Q: The target is 5-carboxymethyl-2-hydroxymuconate isomerase from Alphaproteobacteria.

Target sequence: MPHLSIQYSPQLDQSHDIKALCEQLGEVMVETGVFPRAGVRVRAFPAHHEFVADGHPDNAFVAMQAFVGAGRSLEDKQGAGSAIYAVAEAFFSDRLAGGHFLLSFEIFENDPALSWKRNTILPRLKVEAEPR

Starting nanobody binder, numbered sequentially: DVQLQESGGGSVQAGGSLTLSCTASGLTPGLYRMGWYRQAPGKERELIATIYRLGVTNYKDSVQGRFIITRDNTGDNTKSTVTLQMNRLKPEDTAVYYCNTFNGRTRKSTWGQGTRVTVSS

This is the structural model for those sequences.
């Protein structure tokens, strides 16, 4: 089941709409074809405490991690990862133009022997999409 | 159903430029990735450029910096036009070019009929 976790510097809430970021990232995740819609989850957590690089008070970060199930090729994951990262780059282009921002993104693949899930959204979406 | 109308293409000398266009209609509102593939004679079809609804793009290394994909959506998102500007064309760019849409919800693709591009040395 695909999901995207975001940790970020709380100061960014004053300048950026983090809810809109989550929505844009969820949309592109579905568009890649690597992240089945019914399981897509994007959520962001402001850091209660942080230290970034040299500790400069203007420093801020956004760290993103995606978790995907097995069975996708490396090429598909790389294409999806590039698209997801580019959405975040565009969203934070003002911060990336300066010298006080760190944006990162990694994709992790779950071992199917170590993954447990129950999804009640998927059957609901299938019923809603079926012709009558 | 999604329907694609491709245009552009033709013959050009090496170093020249061409523009391909693809209009997708019949889109349900939502999450369509669009792109261009090409197939040279005797080769497999390859993805060369992708554009997402929000304007994010990916390019194959062989066309990066020479090709530019752009996308214009209607306000109700039932129709999209994708343009591929191909600059500094090389003989190895000779291929049939296919527009593609991918519906993220249904995971189904729709393909254009193909547009021939020939680049002479």

All structures and binding changes here come from computation, not measurement.

Is the binder mutant L31F, Y52K, R105S, R107H predicted to strengthen or weaken binding?

A: Predicted to weaken it greatly, so the start remains the baseline. Originally, binder L31 rests on target E27, V30 and E31, and Y52 on target V28, E31, T32 and A83. Binder R105 lies near target R37, and R107 hydrogen-bonds to the target's G33 backbone. The mutant has no reliable pose, so the cause is unclear.

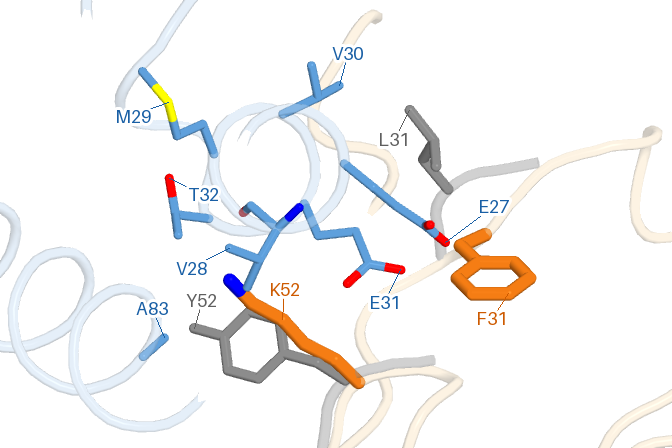
L31F and Y52K on the baseline's pose near target E27, V28, V30, E31, T32 and A83, with old side chains gray, new ones orange and target residues blue. In every panel, a dashed line is a polar contact in that particular model; some don't hold up in repeat predictions, and the text doesn't count them.

Q: Classify R105Y as affinity-enhancing, affinity-reducing or neutral in the predictions.

A: Predicted affinity-enhancing, and it becomes the baseline. In CDR3, the arginine holds a positive charge beside target R37. Tyrosine keeps that contact and adds target V30, so relief of repulsion and extra packing may both help.

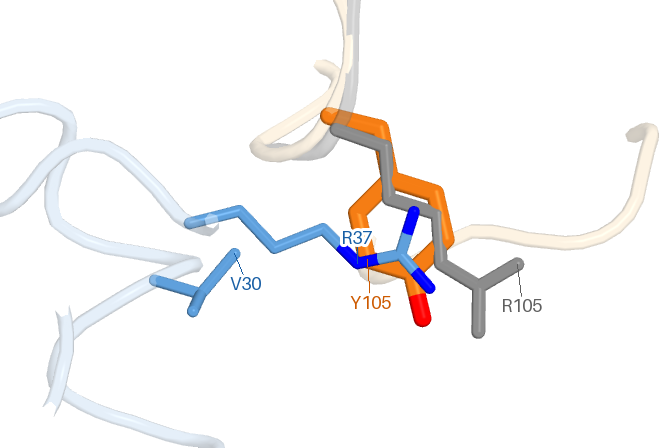
R105Y beside target V30 and R37.

Q: Is it correct that R53S with Y105D outperforms the baseline in predicted binding?

A: Correct; it is predicted to do better, and both edits carry forward. In CDR2, serine trades a salt bridge to target E27 for hydrogen bonds to E27 and E31, keeping the backbone bond to E31. Aspartate gives up target V30 but forms a salt bridge with R37. That charge pairing plausibly helps, though neither edit is isolated.

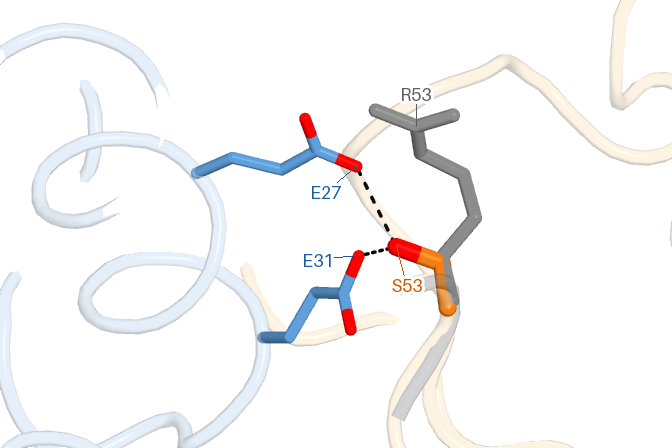
R53S beside target E27 and E31.

Q: Do G30K, L31K, F102T and R107Y make the modelled association less stable?

A: Yes, much less stable in the model. Both CDR1 lysines only graze target E31, and position 31 loses its contact in this baseline with target R37. Threonine drops the phenylalanine's packing on target G33. Tyrosine removes a like charge near target R72 and meets P36, but binder S53 loses its bond to target E27. Lost packing may outweigh the gains.

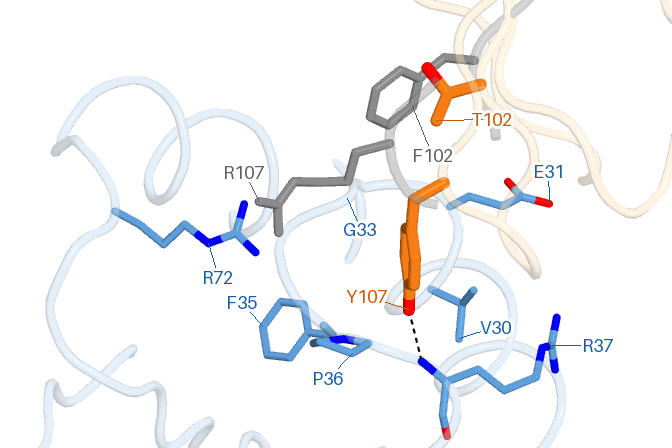
R107Y and F102T near target G33, P36, R37 and R72.

Q: True or false: G104A with D105Y is predicted to bind less tightly than the baseline.

A: True, predicted binding is weaker. Alanine settles against target V30 and E31, which glycine only brushes. Tyrosine still touches target R37 but cannot form the salt bridge, a plausible cost. Binder S53 also loses its bond to target E27.

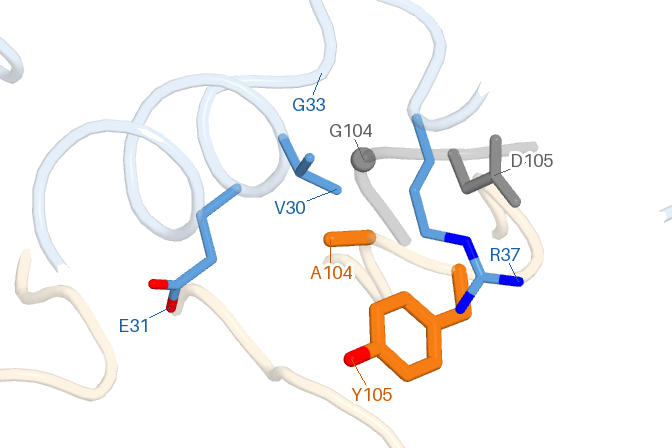
G104A and D105Y near target V30, E31, G33 and R37.

Q: Are R33H, S53R, T57A and G104A together predicted to strengthen or weaken binding?

A: Predicted to strengthen it, and all four enter the baseline. In CDR1, histidine keeps the hydrogen bond to the target's E31 backbone but loses the one to T32. R53 restores the salt bridge to target E27, and A104 adds packing on V30 and E31. Binder L31 now also rests on all three of those residues, while position 57 makes no lasting contact either way. No single edit can take the credit.

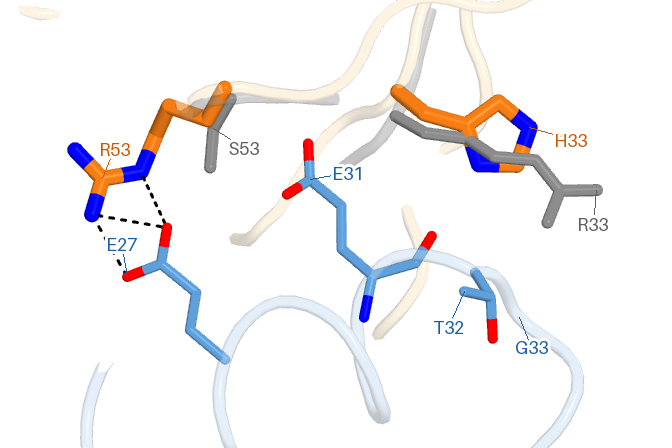
R33H and S53R near target E27, E31, T32 and G33.

Q: How is M34L with D105Y classified for predicted affinity?

A: Strongly affinity-reducing in the prediction, with no dependable pose. Binder M34 has no regular target contact, although replacing it could disturb the nanobody's core. Tyrosine removes the charge that pairs with target R37. Either edit could contribute.

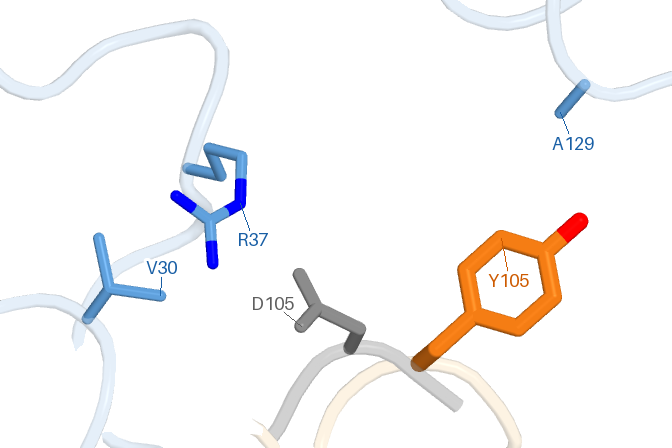
D105Y on the baseline's pose near target V30 and R37.

Q: Is it correct that P29S with D105Y outperforms the baseline in predicted binding?

A: Incorrect; it is predicted to underperform badly, and its placement is uncertain. Binder P29, in CDR1, has no steady hold on the target. This mutant again removes the aspartate facing target R37, which makes that loss a suspect.

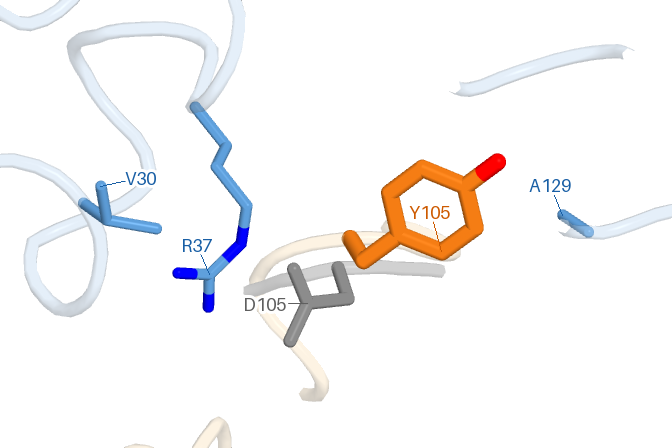
D105Y laid onto the baseline's pose beside target V30 and R37.

Q: Do V56I and R107T make the predicted association less stable?

A: Yes, the predicted association is far less stable. In the baseline, CDR2's V56 lies against target A86 and V87 on a helix, and R107 bonds to the target's G33 backbone. Isoleucine might crowd the helix and threonine might not reach the loop, but without a trustworthy pose these are guesses.

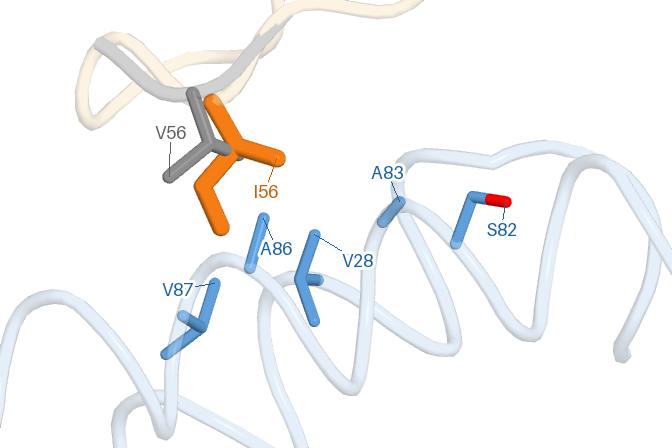
V56I on the baseline's pose near target A83, A86 and V87.

Q: True or false: the mutant N58K, F102H, A104S, R107G is expected to bind less tightly.

A: True, it is expected to bind much less tightly. Binder N58 bonds to the target's G79 backbone and touches S82. In CDR3, F102 and R107 engage target G33, while A104 meets V30 and E31. The edits make two nonpolar contacts polar and remove the arginine's side chain, but no convincing pose emerges to show what matters.

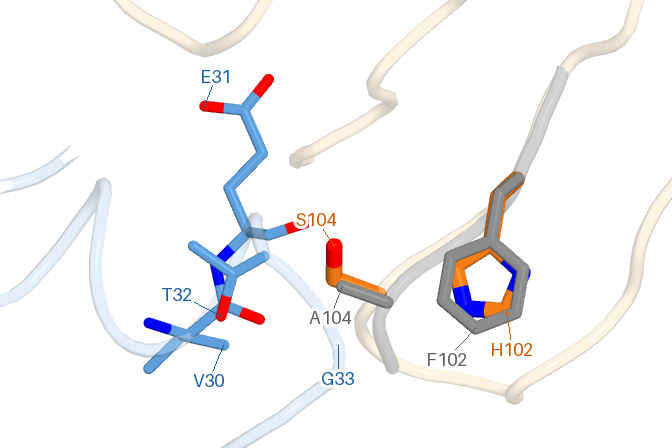
A104S and F102H on the baseline's pose near target V30, E31, T32 and G33.

Q: Are H33R, R53S, D105Y and R107E predicted to strengthen or weaken binding?

A: Predicted to weaken it sharply. R33 regains the bond to the target's T32 backbone, but S53 and Y105 give up salt bridges to target E27 and R37. E107 loses the bond to target G33 and only skims R37. The binder shifts, and its framework R71 loses a salt bridge to target E31. Losing three charge pairs probably contributes.

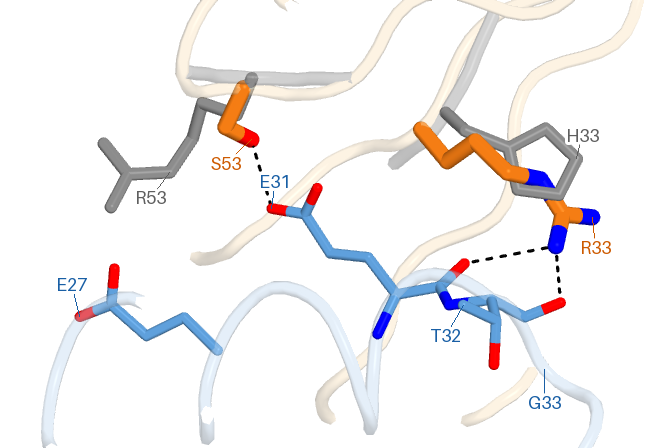
H33R and R53S near target E27, E31, T32 and G33.

Q: Classify the predicted affinity effect of N58L, A104G, D105Y and R107Q.

A: Predicted affinity-reducing. Leucine swaps the bond to target G79 for packing across S82 and A83, and glutamine preserves the bond to target G33. However, glycine loosens contact with target V30 and E31, tyrosine forfeits the R37 salt bridge, and binder L31 loses its packing. Those losses could mask any benefit from leucine.

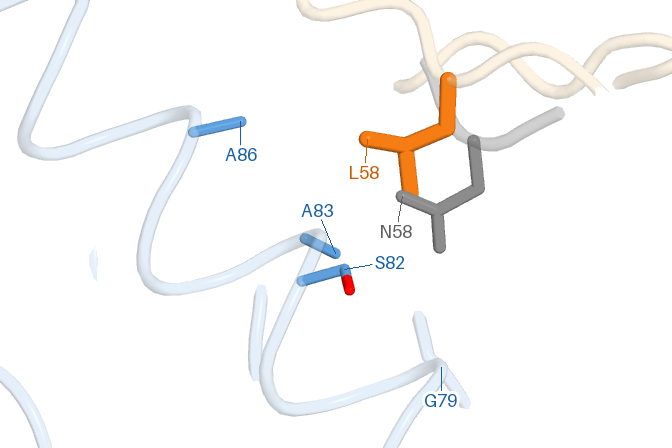
N58L near target G79, S82, A83 and A86.

Q: Is it correct that P29S with N58I outperforms the baseline in predicted binding?

A: Correct; predicted binding improves, and both edits join the baseline. Isoleucine gives up the bond to the target's G79 backbone and covers A83 as well as S82, suggesting this helical patch suits a nonpolar side chain. Binder A104 slips off target V30. S29, like the proline, has no steady target contact, though it could act through loop shape. Its presence here adds to the suspicion of D105Y in their earlier pairing.

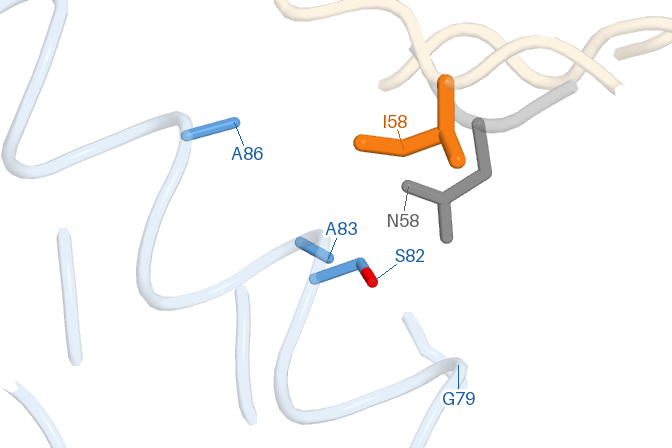
N58I near target G79, S82, A83 and A86.

Q: Do H33R and Y52M make the modelled association less stable?

A: Yes, far less stable in the model. Arginine bonds to the target's T32 backbone but loses histidine's bond to E31 and its packing on both. In CDR2, methionine retains target E31 and T32 but loses V28 and A83. A flexible chain may span the two target helices less well than tyrosine's ring, though the two edits cannot be separated.

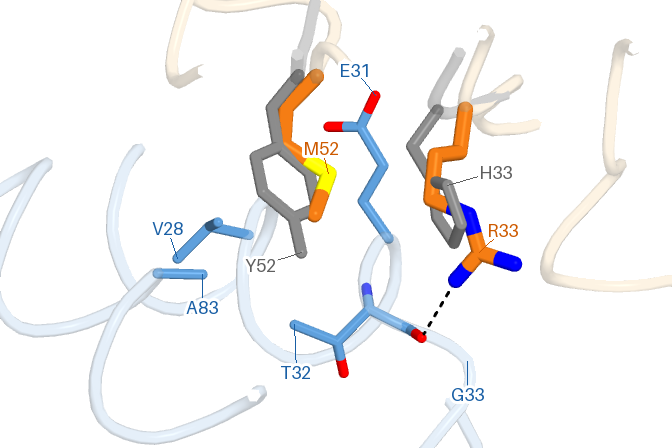
Y52M and H33R near target V28, E31, T32 and A83.

Q: True or false: I58L is predicted to bind less tightly than the baseline.

A: False; predicted binding is roughly equal, and isoleucine stays. Both side chains lie against target S82 and A83, so this patch seems indifferent to where the chain branches.

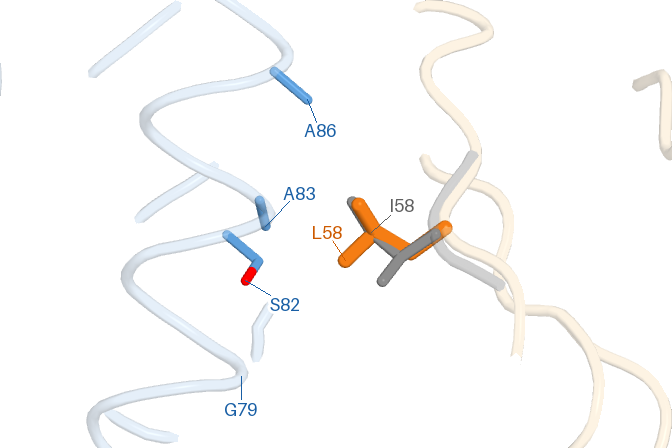
I58L near target G79, S82, A83 and A86.

Q: Is Y32R with H33P predicted to strengthen or weaken binding?

A: Predicted to weaken it greatly. Binder position 32 only grazes target E31 with either residue, so the new charge gains no salt bridge. Proline still touches target E31 but loses the backbone hydrogen bond and the contact with T32. It cannot donate a hydrogen bond and may also distort CDR1.

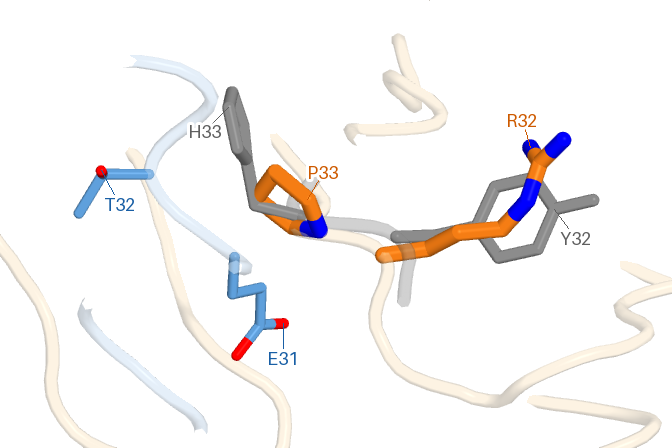
H33P and Y32R beside target E31 and T32.

Q: Classify Y52W by its predicted effect on affinity.

A: Strongly affinity-reducing in the prediction. Tryptophan keeps target V28, E31 and A83 but loses T32, while binder I58 gains target A86. These small changes do not fully explain so large a drop. The bigger ring may fit poorly where tyrosine reaches all four residues.

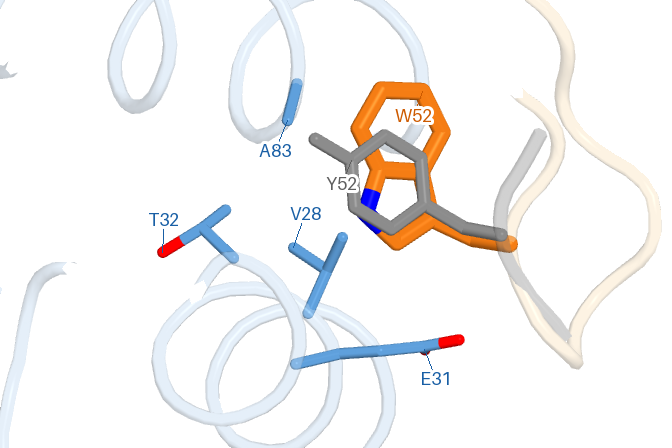
Y52W near target V28, E31, T32 and A83.

Q: Which design is best overall?

A: The baseline carrying P29S, R33H, T57A, N58I, G104A and R105D. It is predicted to bind far better than the start, with a confidently modelled interface.

Its sequence: DVQLQESGGGSVQAGGSLTLSCTASGLTSGLYHMGWYRQAPGKERELIATIYRLGVAIYKDSVQGRFIITRDNTGDNTKSTVTLQMNRLKPEDTAVYYCNTFNADTRKSTWGQGTRVTVSS

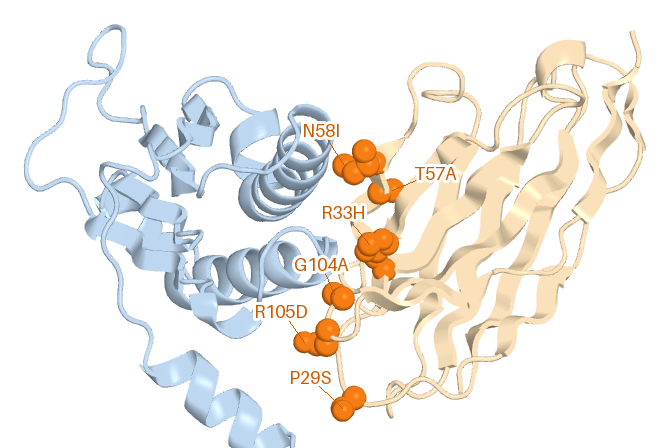
The whole final complex, with the target pale blue, the binder pale orange and side chains that differ from the start as orange spheres.

Q: What does this target want from a binder?

A: The predictions favor a binder gathered around target E31. Binder L31 and A104 pack against it, H33 bonds to its backbone, and R71 pairs with its charge. Tyrosine is favored at binder 52, bridging the two target helices.

They also favor complementary charges: aspartate at binder 105 for target R37, and arginine at 53 for target E27, although serine there also features in an improvement. Nonpolar side chains suit binder 54, against target Q24, and 56 and 58, along target S82 to V87. Isoleucine and leucine serve about equally at 58. Binder R107 bonds to the target's G33 backbone.

The predictions argue against tryptophan at binder 52 and arginine at 105. Methionine at 52, proline at 33, and replacing L31, F102, D105 or R107 also look risky, though that evidence comes only from mutants with several edits.